The target was a DUF3055 domain-containing protein from Thermoactinomycetaceae, possibly just one domain of it. The site was a largely helical surface with neighbouring strands and loops, and the binder was an antibody Fv. All structures and outcomes here were computed predictions, and none came from an experiment.

Target sequence: MSNIERLYDEAENAQVRFVGFVSGNQRYDYGIVYTNLFFGKPLVVCMQTGRSSLFSLEDVDNLEYIQQVFNLRSLEEAQQLALFFRHNLPAQSIESETEM

Starting design: VH: QVQLVQSGAELKKPGSSVKVSCKASGYTFTQFTMNWVKQAPGQGLEWIGRIDPEDGETHYNQDFKDKATLTVDKSTNTAYMELSSLRSEDTAVYYCARKFYFALGDWGQGTLVTVSS VL: DIQMTQSPSTLSASVGDRVTITCKASENIDFFLSWYQQKPGKAPKLLIYGIDILNTGVPSRFSGSGSGTDFTLTISSLQPDDFATYYCGQQFTIPITFGQGTKVEVK

Predicted starting complex, target first:
């Protein structure tokens, strides 16, 4: 049996947004996790496949990256998802506010 | 540079059929659906349907499902729309248009189909 | 089917005027709203998609706004090239539908 060692164990309370759309006969469901980890970049998860990546609005113009990450059938699907992300991702990274 | 070049004007008799072509260049043809739009003289725009060039899957406006047939030829990067049983109300300019970010981003120059009464 | 209603149907304006065209959807279409310009004898040209995103090469005097069911196209200072018919369109659901058009003409 391999020896497993803990490197870290971190937790946070995070807002999660579930968004979906239908295009033609295809259904697209995504989870957007607004985490303070990873410098505030949202984690975007395809609910059908579990494929995921950290995204910011800077990443939404890279259609080939989007197509590759989510294993999309076409650049049209990448454009659809990119526009969807532009509308649903924050304009810049969200940071935790400091409490008194 | 994306270009959609349509076939020339057609003068047809009632009851005949016509097949309009739309040759695409400047992008990978199979990566985007091709749409067709009707514009009758002096009128607005009416969506006919779309075709996925990769597998030939089609979706039609119900008003056109018995009128229009959409096909593609991937080897020539060409989309086709056939109109059957032509009537005078089918007189219009017909456009092909490529989907772009939930819009129609690139349009052909249009094909006038005239059905003489 | 989603009905798209534009107003006004015709608009007379002079060069330099601020022009506003509205489009109302019969149900919520989220951000799936686009604007097109068409000149006589020419194909429509995409101006704006996703409510407010300018297509490449479209002058910055064009802008879009709105949400849900109510949308606006604005031309901040009308130019001679802007006399045309404008259409809104939705792709939230099929069939794709368009407004009836707004003709912007010389006063």
């Amino acid at each position: 049996m391999s020896n497993i060692e803990r490197l870290y164990d971190e937790a946070e309370n995070a807002q999660v947004r579930f968004v979906g759309f239908v295009s033609g006969n295809q259904r697209y469901d995504y989870g957007i996790v607004y985490t303070n980890l990873f410098f505030g970049k949202p984690l975007v998860v395809c609910m059908q496949t579990g494929r995921s990546s950290l995204f910011s609005l800077e990443d939404v113009d890279n259609l080939e990256y989007i197509q590759q990450v989510f294993n999309l059938r076409s650049l049209e699907e990448a454009q659809q998802l990119a526009l969807f992300f532009r509308h649903n991702l924050p304009a810049q990274s969200i940071e935790s506010e400091t409490e008194m | 540079q994306v270009q959609l070049v349509q076939s020339g004007a057609e003068l047809k008799k009632p009851g005949s059929s016509v097949k309009v072509s739309c040759k695409a260049s400047g992008y990978t043809f199979t990566q985007f659906t091709m749409n067709w739009v009707k514009q009758a003289p002096g009128q607005g725009l009416e969506w006919i349907g779309r075709i996925d060039p990769e597998d030939g899957e089609t979706h039609y406006n119900q008003d056109f499902k018995d009128k229009a047939t959409l096909t593609v030829d991937k080897s020539t990067n060409t989309a086709y729309m056939e109109l059957s049983s032509l009537r005078s109300e089918d007189t219009a300019v017909y456009y092909c248009a490529r989907k772009f970010y939930f819009a129609l981003g690139d349009w052909g120059q249009g094909t006038l189909v005239t059905v003489s009464s | 089917d989603i009905q798209m209603t534009q107003s006004p149907s015709t608009l007379s304006a002079s060069v330099g005027d601020r022009v506003t065209i509205t489009c109302k959807a019969s149900e919520n279409i989220d951000f799936f709203l686009s604007w097109y310009q068409q000149k006589p004898g020419k194909a429509p040209k995409l101006l704006i998609y996703g409510i407010d995103i300018l297509n490449t090469g479209v002058p910055s005097r064009f802008s879009g706004s709105g949400s849900g069911t109510d949308f606006t196209l604005t031309i901040s200072s009308l130019q001679p090239d802007d006399f045309a018919t404008y259409y809104c369109g939705q792709q939230f659901t099929i069939p794709i539908t368009f407004g009836q058009g707004t003709k912007v003409e010389v006063k």

Numbering runs sequentially along each chain rather than by an antibody scheme. Binder residues are marked VH or VL, and unmarked numbered residues are the target's. Each step edited the best design so far, called the parent.

At the start, VH Gln31, VH Phe32 and VH Thr33 gathered around target Leu75 and Glu76, while CDR-H3 and the VL chain converged on Leu83.

## Step 1: VH Phe102Tyr

The call for VH Phe102Tyr was that predicted binding went sharply down. This CDR-H3 ring had rested against Gln80 and Leu83, and the variant could not be placed reliably on the target. Tyrosine adds only a hydroxyl, so the spot probably lacked either room or a hydrogen-bond partner for it.

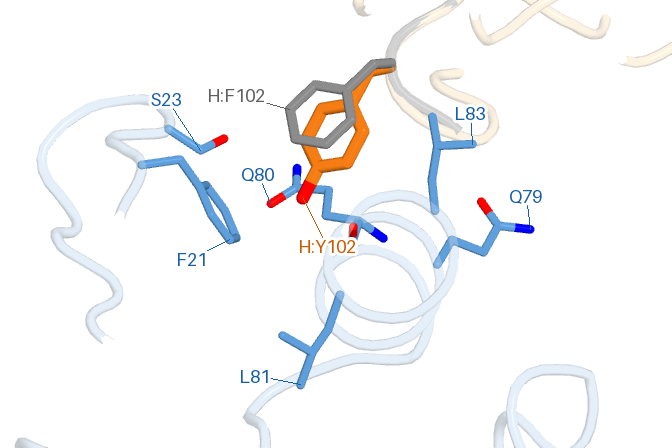
VH Phe102Tyr overlaid on the parent's pose, with the old side chain gray, the new one orange and target residues, including Gln80 and Leu83, blue. Here and below, any dashes link polar atoms that lie close in one sampled model; some don't hold up in repeat predictions, and the text doesn't count them.

## Step 2: VH Tyr101Ser

VH Tyr101Ser was worth a look, because it severely impaired modelled binding. The CDR-H3 tyrosine had lain against Gln79 and Leu83, its backbone hydrogen-bonded to Gln79. No dependable pose emerged with serine, which could in principle keep that bond but was probably too short to replace the ring's packing.

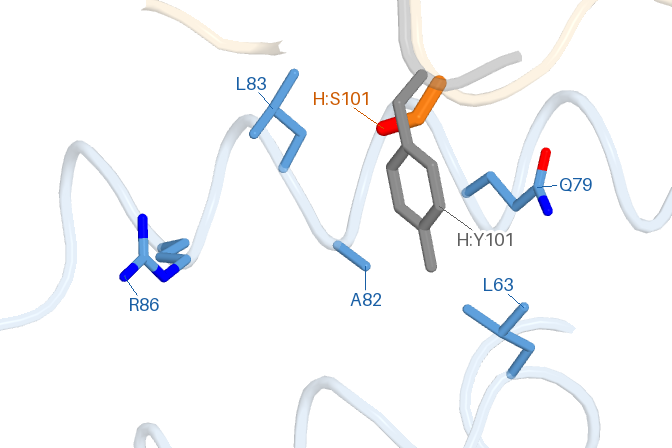
VH Tyr101Ser beside target Leu63, Gln79, Ala82, Leu83 and Arg86.

## Step 3: VH Phe100Asn

The flag on VH Phe100Asn was a large predicted affinity loss. This CDR-H3 phenylalanine had only grazed Gln79, yet polar asparagine left the docking uncertain. So light a contact explained little, and the ring may instead have supported the loop.

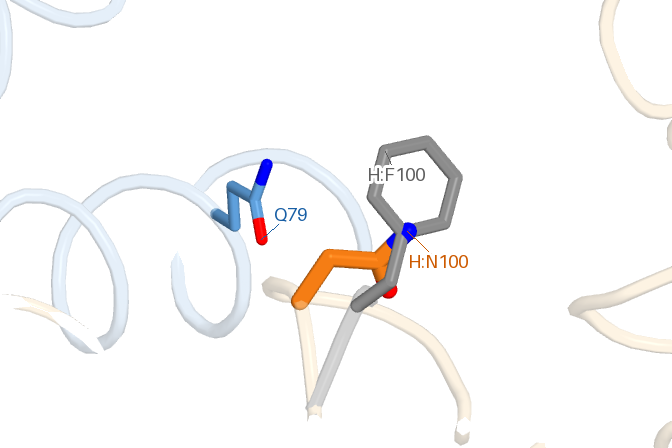
VH Phe100Asn overlaid on the parent's pose near target Gln79.

## Step 4: VH Phe100Leu

Relative to the parent, VH Phe100Leu weakened the predicted association. The glancing contact with Gln79 again gave way to an unreliable pose, although leucine cost less than asparagine. Hydrophobic bulk seemed to replace part of what the ring supplied.

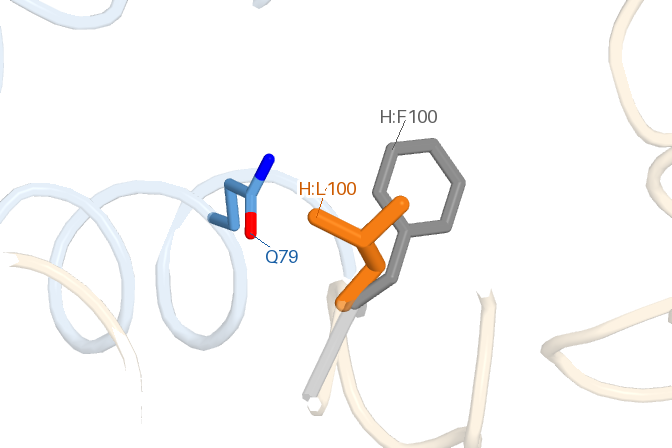
VH Phe100Leu beside target Gln79.

## Step 5: VH Phe32Pro

With VH Phe32Pro, the complex was expected to be far less stable. The CDR-H1 ring had covered Leu75, Glu76 and Gln79, and the variant had no clear placement. Proline removes both the ring and a backbone NH, so lost packing and a distorted loop were both plausible causes.

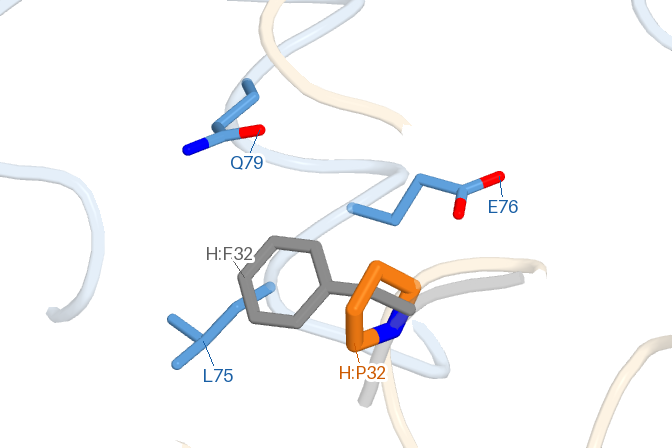
VH Phe32Pro on the parent's pose, with target Leu75, Glu76 and Gln79.

## Step 6: VH Arg50Leu/VL Phe92Tyr

For VH Arg50Leu/VL Phe92Tyr, the call was a steep drop in computed binding. The CDR-H2 arginine had brushed Gly24 and the CDR-L3 phenylalanine had brushed Val22. With a charge removed and a hydroxyl added together, the pose became uncertain, and neither edit could be blamed alone.

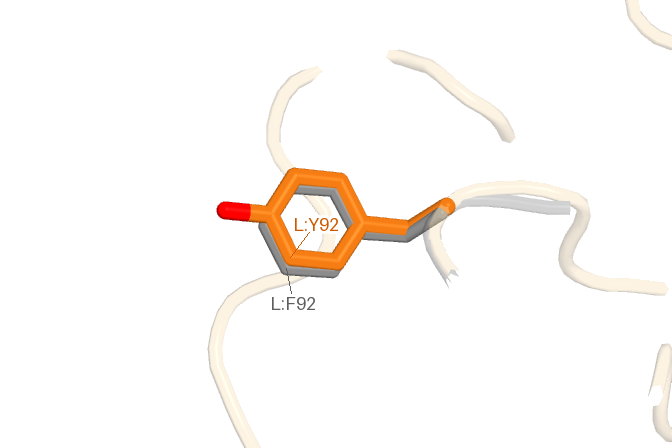
VL Phe92Tyr on the parent's pose, with no target residue near enough to draw.

## Step 7: VH Lys99Gln/VL Thr93Gly

VH Lys99Gln/VL Thr93Gly deserved a look, because it improved predicted binding. In CDR-H3, glutamine kept lysine's packing against Glu76 but gave up the salt bridge, and VH Thr33 stopped packing there too. VL position 93, in CDR-L3, had no persistent target contact before or after.

The contacts did not explain the gain, and the credit could not be divided. One possibility was that the salt bridge had not repaid the cost of stripping water from the lysine. Both edits were carried forward.

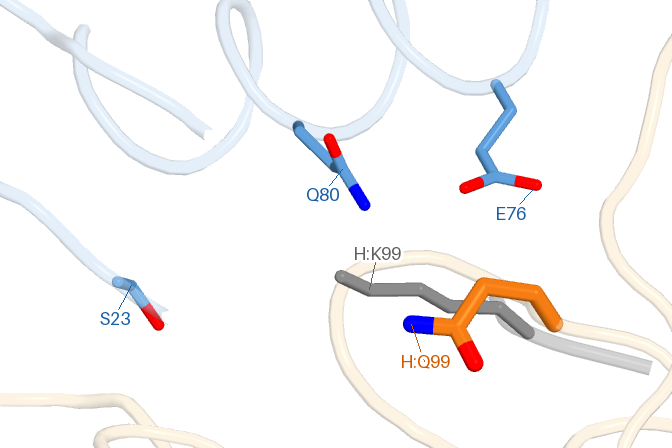
VH Lys99Gln with target Ser23, Glu76 and Gln80.

## Step 8: VL Asp52Leu

VL Asp52Leu was flagged for a large loss of predicted affinity. The CDR-L2 aspartate had only skimmed His87, and leucine gave no trustworthy pose. This edge may have preferred a polar or acidic group, though the contact was thin evidence.

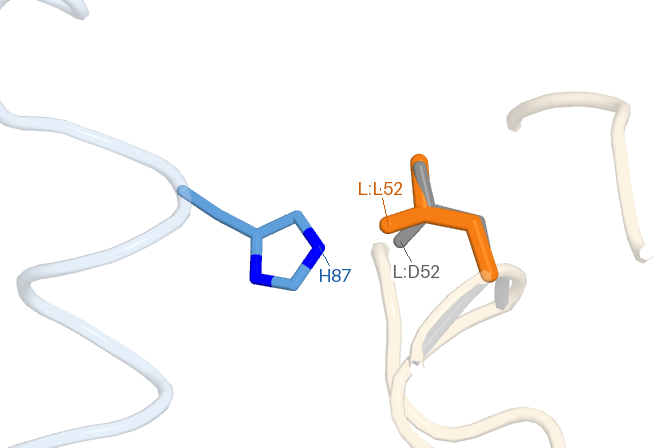
VL Asp52Leu overlaid on the parent's pose beside target His87.

## Step 9: VH Phe100Gly

Compared with the parent, VH Phe100Gly greatly weakened the modelled association. Removing the side chain that grazed Gln79 left the binding geometry unresolved. Together with asparagine and leucine, this suggested that CDR-H3 needed hydrophobic bulk here to hold its shape.

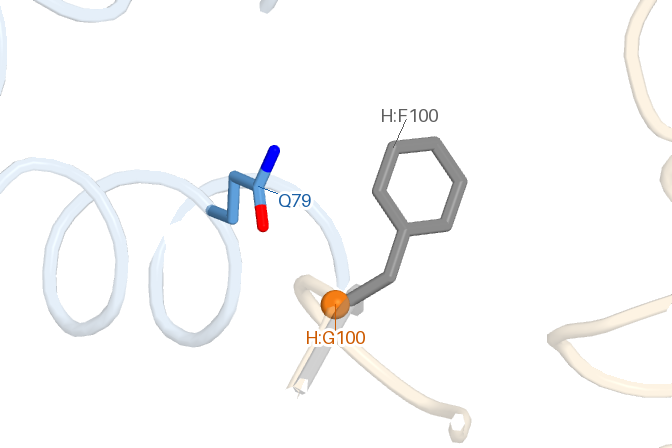
VH Phe100Gly on the parent's pose near target Gln79.

## Step 10: VL Tyr49Phe

Once the binder acquired VL Tyr49Phe, the complex was predicted to be much less stable. This framework tyrosine had leaned on Leu83, and the variant could not be docked convincingly. Since the ring remained, the hydroxyl probably mattered, although no hydrogen bond to the target accounted for it.

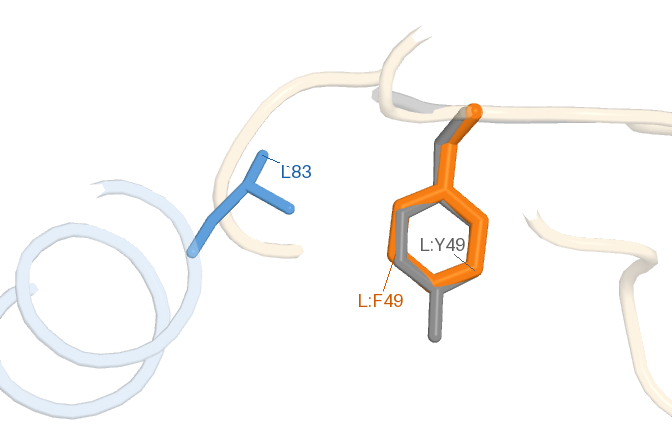
VL Tyr49Phe overlaid on the parent's pose beside target Leu83.

## Step 11: VH Tyr101Trp

The call on VH Tyr101Trp was that predicted binding went down. Tryptophan kept the backbone bond to Gln79 and the packing against Gln79 and Leu83. It also reached Leu63 and Ala82, while VH Phe100 settled against Gln79. The wider contact did not explain the loss, but fitting the larger ring may have strained the loop.

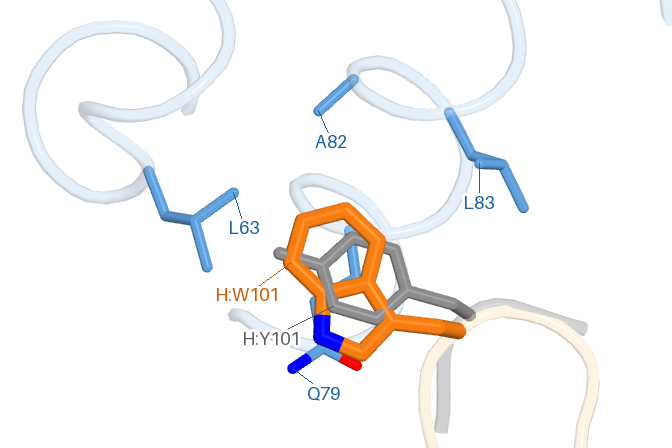
VH Tyr101Trp among target Leu63, Gln79, Ala82 and Leu83.

## Step 12: VL Gly50Asn

VL Gly50Asn merited attention, because it badly impaired computed binding. The CDR-L2 glycine had hydrogen-bonded to His87 through its backbone, and asparagine left no reliable pose. A side chain may have crowded that close approach or disfavored the backbone shape behind it.

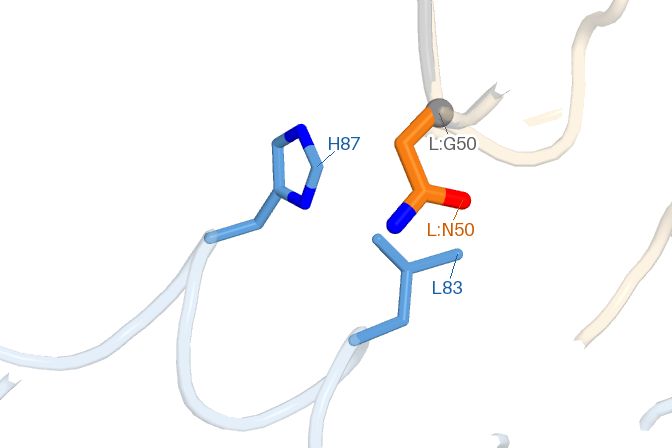
VL Gly50Asn on the parent's pose, with target Leu83 and His87.

## Step 13: VL Phe32Val

The flag on VL Phe32Val was a predicted affinity gain. The CDR-L1 phenylalanine had made no lasting target contact. Valine lightly touched Ser23, and neighbouring VL Phe31 gained packing against Phe21. Trimming the ring probably let the loop sit closer to the target's strand. This variant became the parent.

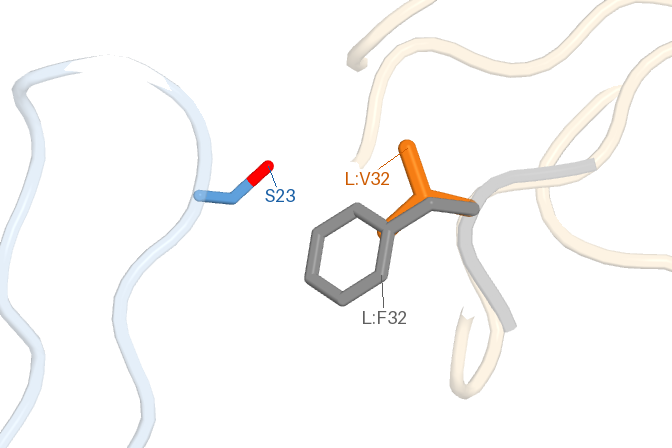
VL Phe32Val beside target Ser23.

## Step 14: VH Phe102Leu

Relative to the parent, VH Phe102Leu left the predicted association about the same. By now the ring reached Ser23 and Tyr28 as well as Gln80 and Leu83, and leucine kept only the latter pair. Nonpolar packing against the helix apparently mattered more than aromaticity. The parent kept phenylalanine.

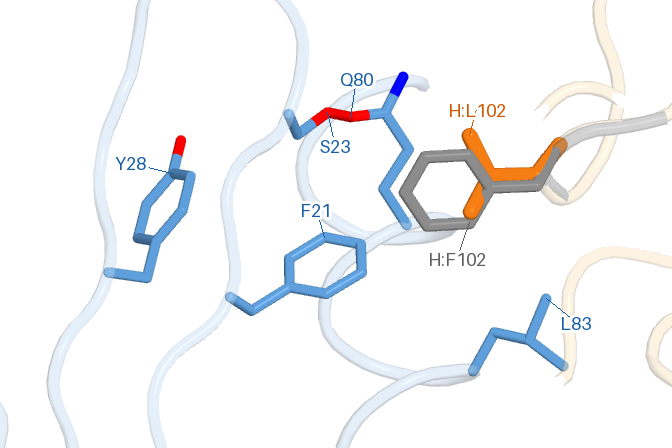
VH Phe102Leu among target Phe21, Ser23, Tyr28, Gln80 and Leu83.

## Step 15: VH Gln99Gly

With VH Gln99Gly, the complex was expected to be more stable. Glutamine had pressed against Glu76, whereas glycine only brushed Glu76 and Gln79. Elsewhere, VH Gln31 gained a hydrogen bond to Gln67, VH Thr33 regained its packing against Glu76, and the VL Phe92 backbone bonded to Ser23, although VH Phe32 lost its packing against Gln79.

The extra room or flexibility seemed to let the surrounding loops seat better. The edit was carried forward.

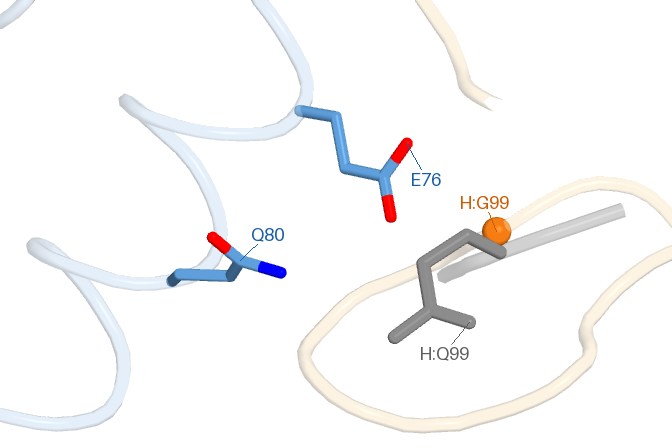
VH Gln99Gly with target Glu76 and Gln80.

## Step 16: VH Phe102Thr

For VH Phe102Thr, the call was that modelled binding fell sharply. The ring had nestled among Phe21, Ser23, Tyr28, Gln80 and Leu83, and threonine yielded no credible placement. Unlike leucine, it was probably too small and polar to fill this pocket.

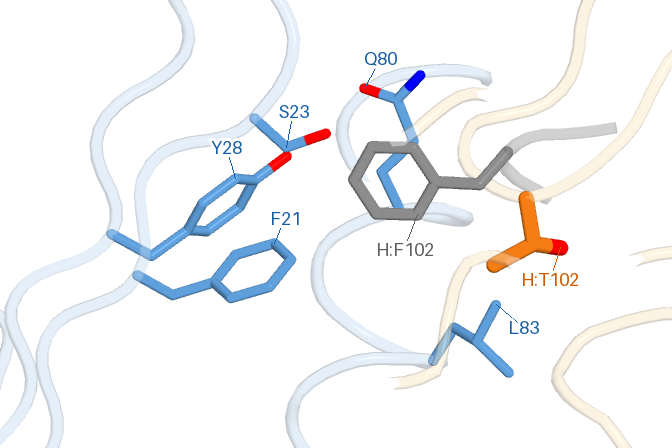
VH Phe102Thr on the parent's pose, among target Phe21, Ser23, Tyr28, Gln80 and Leu83.

## Step 17: VL Phe92Lys

VL Phe92Lys was worth a look, because it hardly moved predicted binding. Lysine kept the packing against Phe21 and the backbone-to-backbone bond with Gly24. It lost the hydrogen bond to Ser23 but lay along Val22 and Ser23, so its long aliphatic stem may have stood in for the ring. The edit was not kept.

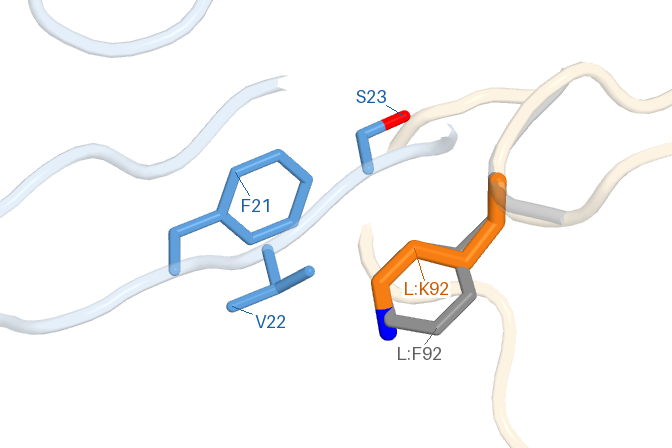
VL Phe92Lys beside target Phe21, Val22 and Ser23.

## Step 18: VH Tyr101Leu

VH Tyr101Leu drew a flag for a large predicted affinity loss. Leucine preserved the backbone bond and packing at Gln79 but no longer reached Leu83. VH Gln31 gained a backbone-to-backbone bond with Leu75, while VL Phe92 lost its bond to Ser23. Alongside serine and tryptophan, this suggested a need for a ring that covered Leu83 without excess bulk.

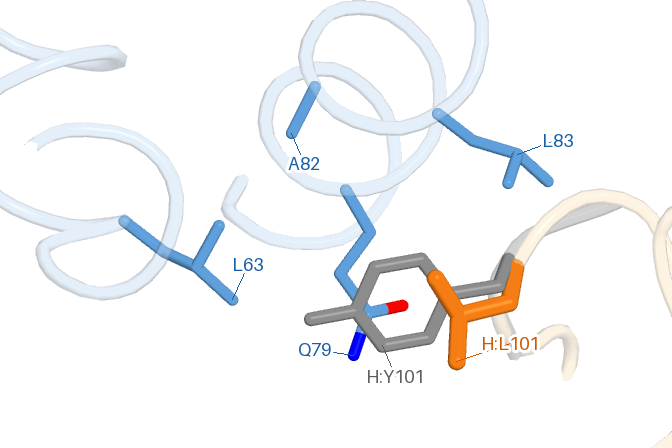
VH Tyr101Leu among target Leu63, Gln79, Ala82 and Leu83.

## The resulting design

The best design came from step 15. It carried VH Lys99Gly/VL Phe32Val/VL Thr93Gly relative to the start and was predicted to bind far better, with a confidently modelled interface.

Final design: VH: QVQLVQSGAELKKPGSSVKVSCKASGYTFTQFTMNWVKQAPGQGLEWIGRIDPEDGETHYNQDFKDKATLTVDKSTNTAYMELSSLRSEDTAVYYCARGFYFALGDWGQGTLVTVSS VL: DIQMTQSPSTLSASVGDRVTITCKASENIDFVLSWYQQKPGKAPKLLIYGIDILNTGVPSRFSGSGSGTDFTLTISSLQPDDFATYYCGQQFGIPITFGQGTKVEVK

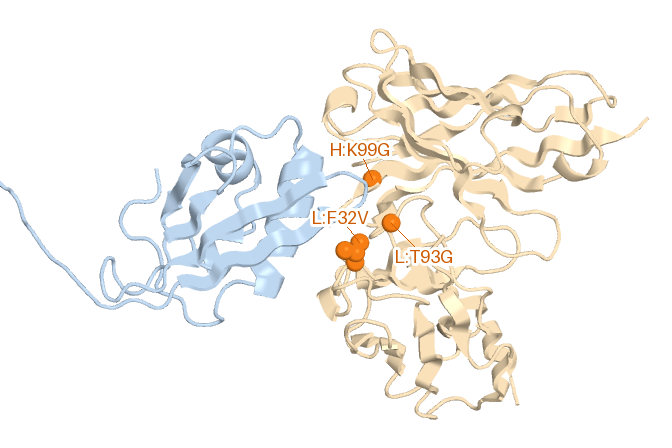
The whole final complex, with the target pale blue, the binder pale orange and side chains that differ from the start as orange spheres.

## What the target wanted

The predictions favored hydrophobic and aromatic cover around Leu83, supplied by VH Tyr101, VH Phe102, VL Phe31 and VL Tyr49. Tyrosine was preferred at VH 101 and VL 49, while VH 102 accepted phenylalanine or leucine. VH 100 did best with phenylalanine despite its modest contact.

Around that core, CDR-H1 held Leu75 and Glu76 through packing and hydrogen bonds, and VH Asp52 and VH Asp55 formed salt bridges with Arg73. CDR-L1 covered Phe21, and the CDR-L3 backbone bonded to Ser23 and Gly24, with either phenylalanine or lysine tolerated at VL 92. Small residues were favored where loops seemed to need room: glycine at VH 99 and VL 50, and valine at VL 32.

The predictions argued against small or hydroxyl-bearing replacements at VH 102, shrinking VH 100, resizing VH 101, proline at VH 32, leucine at VL 52 and removing the VL Tyr49 hydroxyl. Neither a salt bridge nor a broader contact patch guaranteed better predicted binding.